Nanobody design against a bacterial GIY-YIG nuclease family protein

The starting design is a 113-residue nanobody (VHH) that sits against a helix and an adjoining strand of its target, a bacterial protein of the GIY-YIG nuclease family. All structures and binding changes described here are computational predictions, and none has been observed in an experiment.

Target sequence, possibly one domain of the protein: MSKSTVTYLIHFERPIGNPDNPRGQAQHYIGCATGGHEGFRRRIEEHRKGAGARIMAFVTQTGISWDVVRTWEGTDFQIEKRLKAIHKAKRVCPICSQKKGDK

Starting design: QVQLVESGGGLVQPGRSLRLSCAASGYFFLFFAMAWYRQAPGKQRELVASIRSSGRTYYADSVKGRFTISRDNGKNTVYLQMNSLKPEDTAVYYCNVFFSDYWGQGTQVTVSS

Predicted starting complex, target first:
Amino acid sequence: MSKSTVTYLIHFERPIGNPDNPRGQAQHYIGCATGGHEGFRRRIEEHRKGAGARIMAFVTQTGISWDVVRTWEGTDFQIEKRLKAIHKAKRVCPICSQKKGDK
Amino acid sequence: QVQLVESGGGLVQPGRSLRLSCAASGYFFLFFAMAWYRQAPGKQRELVASIRSSGRTYYADSVKGRFTISRDNGKNTVYLQMNSLKPEDTAVYYCNVFFSDYWGQGTQVTVSS
Repeated sequence: MSKSTVTYLIHFERPIGNPDNPRGQAQHYIGCATGGHEGFRRRIEEHRKGAGARIMAFVTQTGISWDVVRTWEGTDFQIEKRLKAIHKAKRVCPICSQKKGDK
Repeated sequence: QVQLVESGGGLVQPGRSLRLSCAASGYFFLFFAMAWYRQAPGKQRELVASIRSSGRTYYADSVKGRFTISRDNGKNTVYLQMNSLKPEDTAVYYCNVFFSDYWGQGTQVTVSS
């Protein structure tokens, strides 16, 4: 069986970047892991330990909580490419689609 | 294999309470925001409440103030405490992560006099 690719969306509890530049802020990370569910588990653990992507290490080290909020399974990186090309991860984030009244 | 199992539903009179439970596999629980959904006959499944690993919660307007979602990481379990139940809360209730195409059997809640 071919290894599946898991593309995933992480939501940060607060945005990162320059607070005076709304365009320079980010509240999501889109990543991709090979090796099916086990590969995905190992990659998320790397992010939690600060050994993953640089942005995730920064988010984790600053004490910002985050969750995986969505995944897509596939056999290649096409899903990740399409999601990153839209530049609007909040459009596919179920947390961001909730009403702003949640606290 | 990862599974989510709902329980705690039943038939109750309006104004009464029920507590739903969702047992989840450990890796599922540790990495994901968890949610309760419901589906009444002939309607689309709707998000009822969610809880993030930080403990932060969200509630649909129709249940806010009456329902409480909580999680117990030691038991890999998410709960939905439903107070002041109304007939319009009648539905099959499902727990899930936001991304999964896997849905369990759910647990039926019926609020009727």

Residues are numbered sequentially along each chain, so nanobody positions do not follow a standard antibody scheme. The binder's CDR1 lies along the target helix that carries H37, F40, I44 and R48, and it pairs backbone to backbone with target strand residue V68. CDR2 meets target E13, D67, I95 and Q98, while CDR3 rests on target V69, R70, P94 and I95. Each trial mutates the incumbent, meaning the best design so far, and is compared with it.

Trial 1. F99G removes a CDR3 ring that lies against target R70. The predicted effect is negative, and the starting design stays. The model cannot place the variant on the target with confidence. In the starting arrangement, the ring may help to seat CDR3 on the strand.

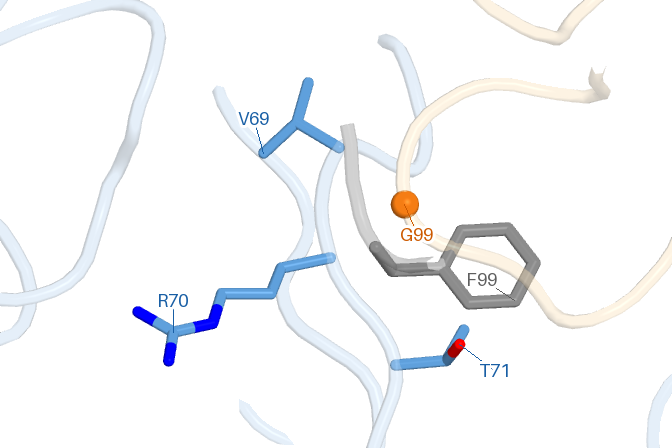
F99G near target V69, R70 and T71, with the old side chain in gray, the new one in orange and target residues in blue. In every panel, a dashed line is a polar contact in that particular model; the text goes by what most predictions agree on, which may be fewer bonds.

Trial 2. S53A takes the hydroxyl off a CDR2 serine that hydrogen-bonds to target D67 through both side chain and backbone. Predicted affinity decreases, and no reliable binding mode emerges. Alanine keeps the backbone NH and nearly the same size, which points to the hydroxyl's bond with the carboxylate as the important loss.

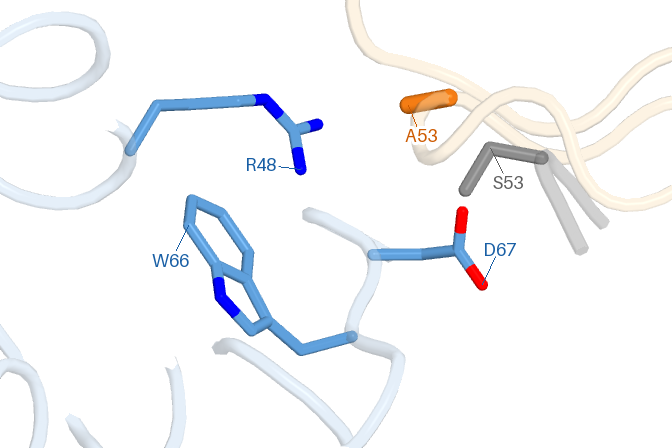
S53A beside target R48, W66 and D67.

Trial 3. F31D puts an acid in CDR1, where the phenylalanine packs against target R41, I44 and E45 and its backbone pairs with V68. The mutation is predicted to be deleterious, and the variant's position is uncertain. A negative charge may be poorly tolerated near hydrophobic I44 and acidic E45, despite the arginines nearby.

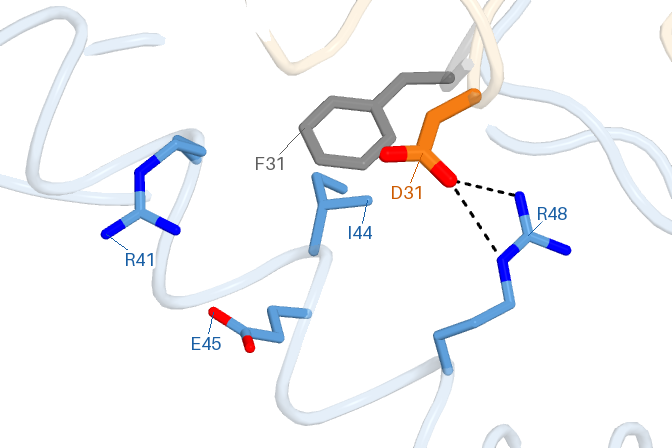
F31D facing target R41, I44, E45 and R48.

Trial 4. R52H/T57Q changes two CDR2 residues. Binder R52 forms a salt bridge with target E13 and also touches D67 and I95, whereas T57 has no consistent contact. The pair has a negative predicted effect and yields no dependable complex. Histidine is shorter than arginine and mostly uncharged, so loss of the salt bridge is a plausible cause, though T57Q may contribute.

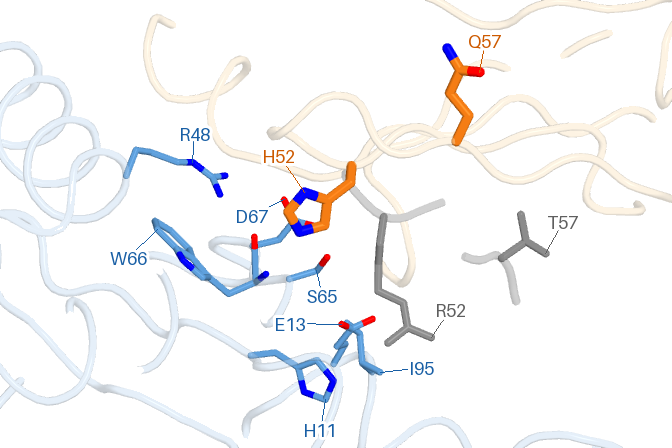
R52H/T57Q, with target residues including E13, D67 and I95.

Trial 5. S53P/F99L replaces both the serine bonded to target D67 and the ring on target R70. Predicted affinity decreases, with no convincing docked structure. Proline has neither a hydroxyl nor a backbone NH to offer D67, and leucine lacks a flat face to lay against arginine. Either mutation could be responsible.

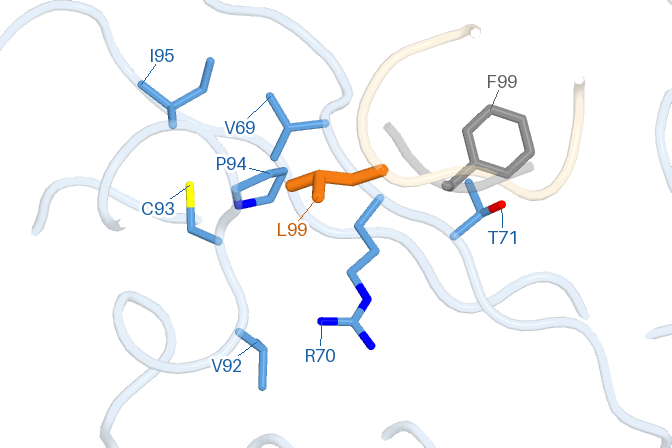
F99L laid onto the incumbent's pose, near target V69, R70, P94 and I95.

Trial 6. R52K/S54Y alters two CDR2 residues that touch target E13, the arginine through its salt bridge and the serine through packing. This combination is predicted to be deleterious, and the model does not settle on a placement. Lysine keeps the charge but not arginine's broad hydrogen-bonding group, and tyrosine may crowd the site. The trial does not separate these possibilities.

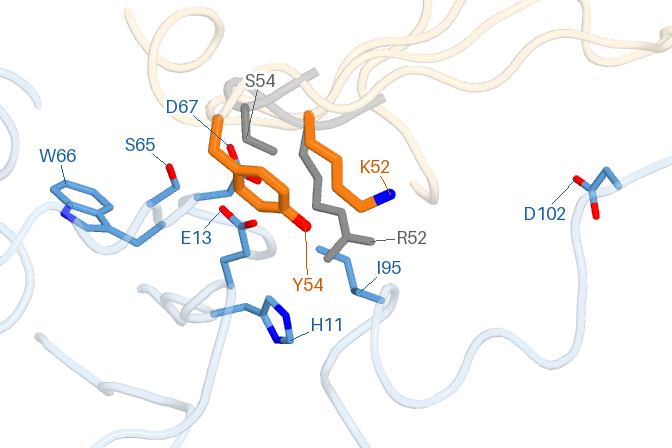
R52K/S54Y around target H11, E13, D67 and I95.

Trial 7. F32E swaps a CDR1 ring that packs on target F40, V68 and T71 for a glutamate. The predicted effect is negative, and the resulting geometry is too uncertain to interpret. The patch is largely nonpolar, so a carboxylate would probably shed its water without gaining a good partner.

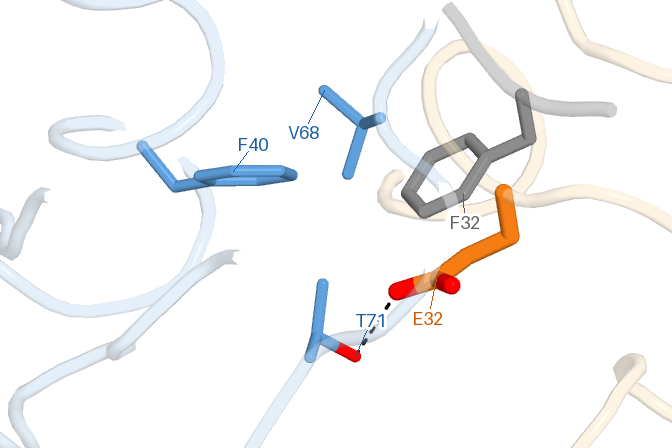
F32E against target F40, V68 and T71.

Trial 8. Y27W enlarges a CDR1 residue that hydrogen-bonds to target H37 and leans on R41. Predicted affinity decreases, and the variant lacks a trustworthy pose. Tryptophan has no phenolic hydroxyl, and its wider ring may fit less well along the helix.

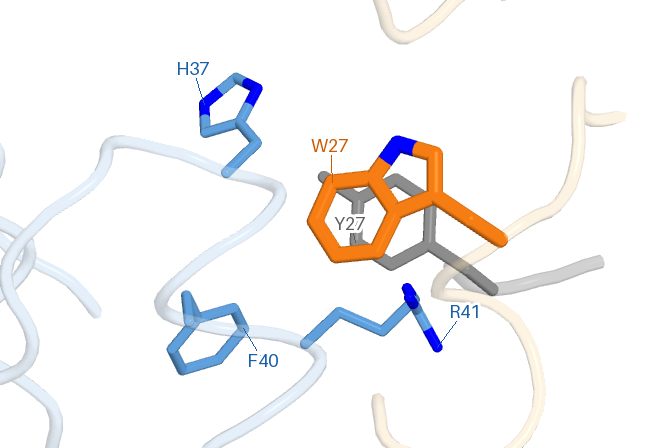
Y27W next to target H37, F40 and R41.

Trial 9. S53Q puts a longer polar side chain in place of the serine that bonds to target D67. The mutation is predicted to be deleterious, again without a well-defined complex. Taken with the alanine and proline variants, this suggests that polarity is not enough and that the site suits a small donor held close to the backbone.

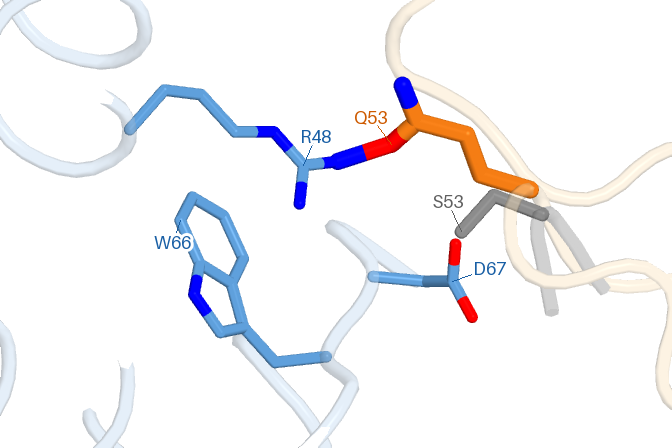
S53Q with target R48, W66 and D67.

Trial 10. Y58V/F99L trades two aromatic residues for aliphatic ones. Y58 in CDR2 packs on target Q98, and F99 on target R70. The predicted effect is negative, and the binder's orientation is unresolved. Both mutations reduce the surface available for packing, but F99L has appeared only in pairs, so its share is unknown.

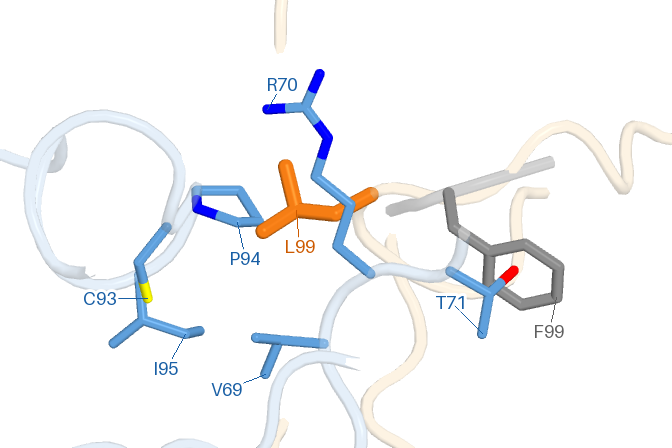
F99L superimposed on the incumbent's pose, with target V69, R70, T71 and I95 among the residues shown.

Trial 11. F32W puts a larger aromatic residue where the phenylalanine meets target F40, V68 and T71. Predicted affinity decreases, and no credible binding mode appears. Since glutamate also fares poorly here, the site seems to select for shape as well as nonpolar character, and the indole may be too large.

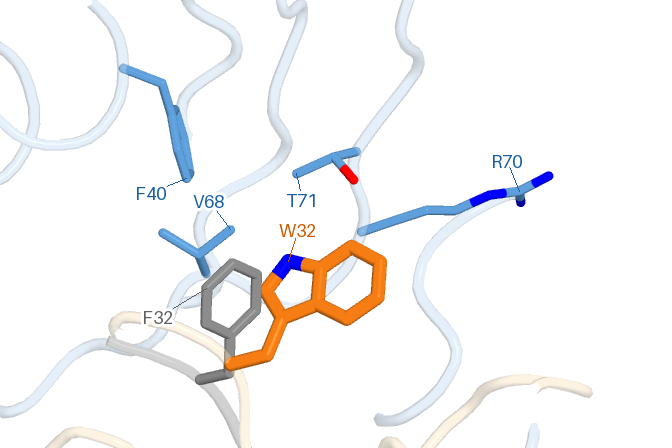
F32W among target F40, V68, R70 and T71.

Trial 12. F31W enlarges the ring that rests on target R41, I44 and E45. The mutation is predicted to be neutral, so the starting design remains the incumbent. Tryptophan keeps the same packing partners and the backbone pairing with target V68, while binder R52 loses its packing on target D67. This surface apparently has room for a bigger ring but offers it nothing extra.

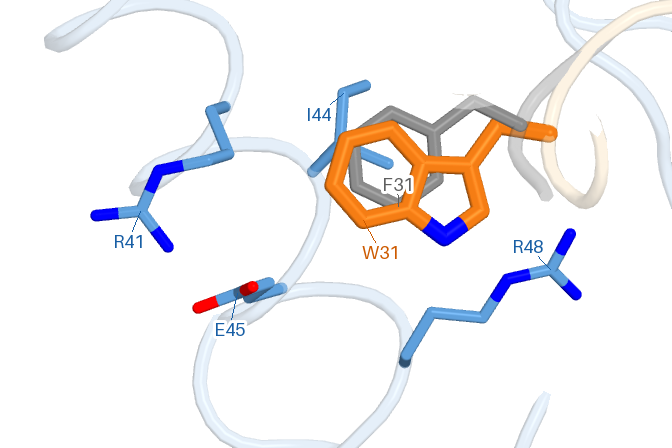
F31W along target R41, I44, E45 and R48.

Trial 13. F31N replaces the same ring, packed on target R41, I44 and E45, with a small neutral amide. Predicted affinity increases greatly, and the variant becomes the incumbent. N31 gives up the ring's helix packing but hydrogen-bonds to target R48 and to the backbone of W66. It also packs on W66 and keeps the backbone pairing with V68.

An amide can both accept and donate hydrogen bonds, which probably lets it bridge the helix and the strand. This would also explain the other variants at this position: aspartate has a similar shape but is charged and cannot donate, while the aromatic residues only pack on the helix.

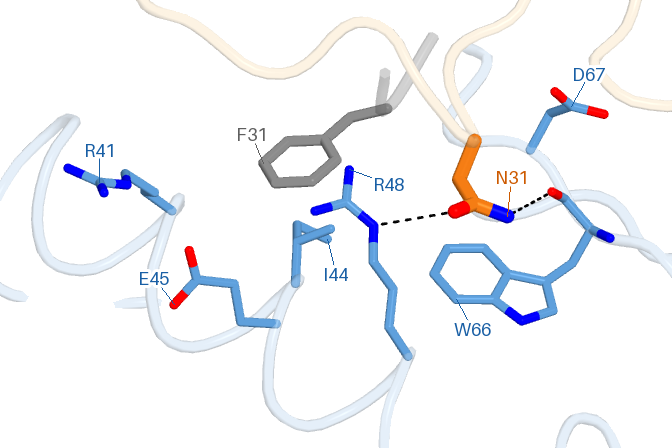
F31N with target residues including I44, R48, W66 and D67.

Trial 14. S100F adds a ring in CDR3, where the serine only grazes target T71 and E73. Predicted affinity is essentially unchanged, and the mutation is not kept. F100 packs on target H37. Elsewhere, the backbone of binder F28 gains a hydrogen bond to target R48, and binder S53 gains one to the backbone of target W66. The contacts do not explain why these additions bring no benefit.

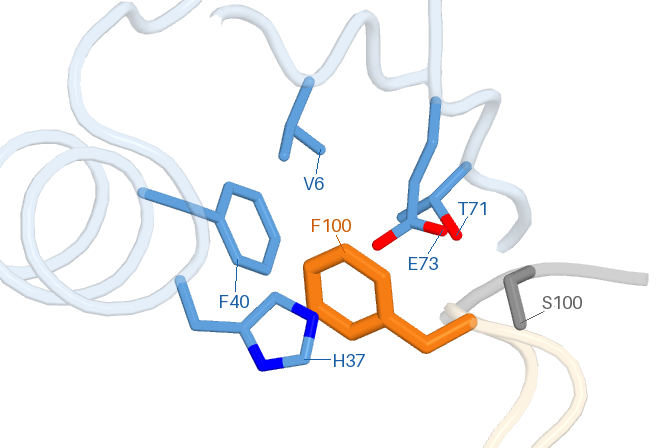
S100F near target H37, F40, T71 and E73.

Trial 15. F98G removes a CDR3 side chain that, in the incumbent, packs on target V69 and P94 while its backbone pairs with T71. The predicted effect is positive, and F31N/F98G is carried forward. G98 pairs backbone to backbone with target R70, and neighboring binder F99 gains packing on target I95. Glycine's flexibility and lack of bulk may let the loop settle against the strand, with F99 taking over the nonpolar patch.

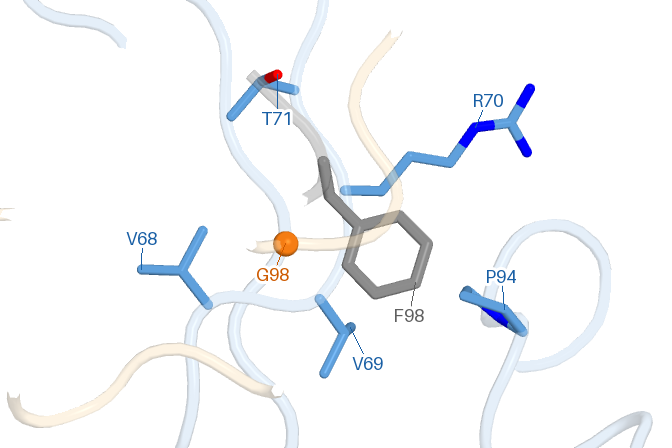
F98G beside target V69, R70, T71 and P94.

Trial 16. A33L/F99G adds bulk to CDR1 and removes it from CDR3. In the incumbent, A33 contributes only a backbone pairing with target V68, and F99 packs on target V69, P94 and I95. The pair is predicted to be beneficial and joins the incumbent.

L33 keeps the pairing and packs on target V69 and P94. G99 pairs with the backbone of target V69 and makes a backbone hydrogen bond to R70, while G98 adds a pairing with T71. Some packing is lost: binder F28 leaves target F40, R52 leaves target D67, and S54 leaves target E13. Leucine likely fills space vacated by the ring, freeing the CDR3 backbone to lie along the strand. Neither mutation can take the credit alone, and the contrast with trial 1 suggests that F99G depends on the residues around it.

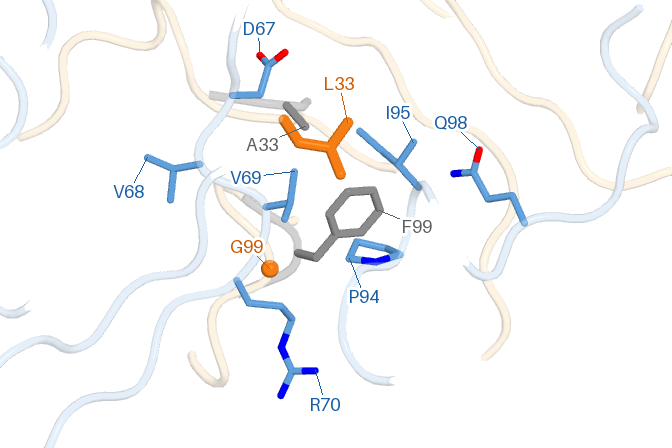
A33L/F99G against target V68, V69, R70, P94 and I95.

Trial 17. S100F is tested with the two CDR3 glycines in place, where S100 makes only a glancing contact with target T71. The mutation is predicted to be neutral, and the incumbent stands. F100 packs on target F40, T71 and E73 and makes a backbone hydrogen bond to T71, and binder F28 regains packing on target F40. As in trial 14, the added contacts bring no clear predicted gain, for reasons the structure does not reveal.

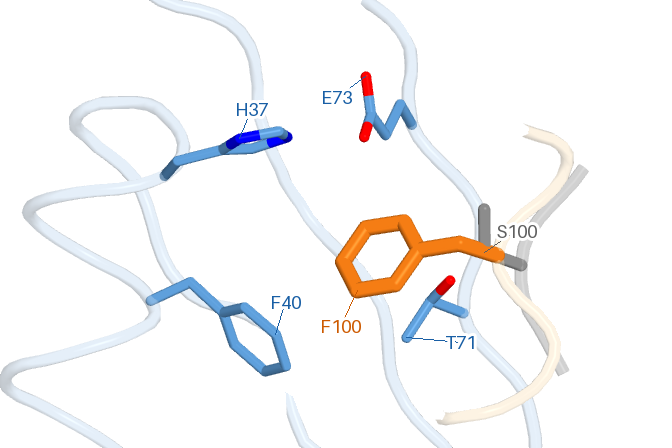
S100F with target H37, F40, T71 and E73.

The best design overall is F31N/A33L/F98G/F99G, from trial 16. Its predicted affinity is far higher than that of the start, and its interface is modelled with confidence.

Final design: QVQLVESGGGLVQPGRSLRLSCAASGYFFLNFLMAWYRQAPGKQRELVASIRSSGRTYYADSVKGRFTISRDNGKNTVYLQMNSLKPEDTAVYYCNVGGSDYWGQGTQVTVSS

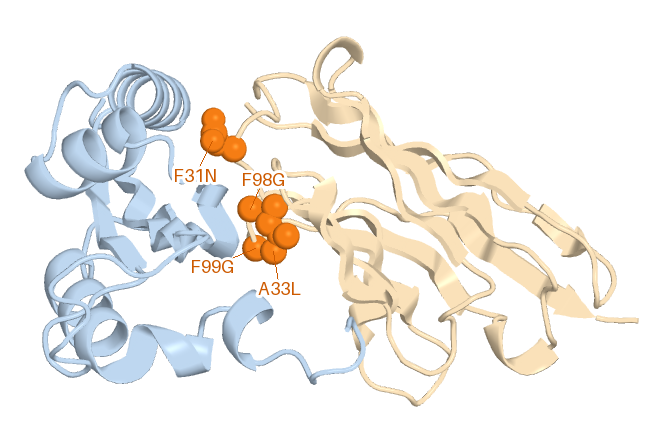
The final complex, with the target in pale blue, the binder in pale orange and side chains that differ from the start as orange spheres.

For this target, the predictions favor a binder that hydrogen-bonds along the strand from W66 to T71. The backbones of binder positions 31 and 33 pair with target V68, and glycines at 98 and 99 continue the pairing across V69, R70 and T71. A neutral amide at 31 links target R48 to W66 and accounts for the largest predicted gain. Position 32 suits phenylalanine against target F40, I44 and V68, and leucine at 33, introduced together with G99, covers target V69 and P94.

Around this core, the predictions favor keeping serine at 53 for target D67 and tyrosine at 27, which finishes against target F40. Arginine at 52 for target E13 and tyrosine at 58 for target Q98 and D102 also appear worth keeping, although both were changed only in pairs. The predictions disfavor acids at 31 or 32, tryptophan at 27 or 32, alanine or glutamine at 53, and removal of the ring at 99 with no accompanying change. Extra aromatic bulk at 31 or 100 is tolerated but brings no predicted advantage.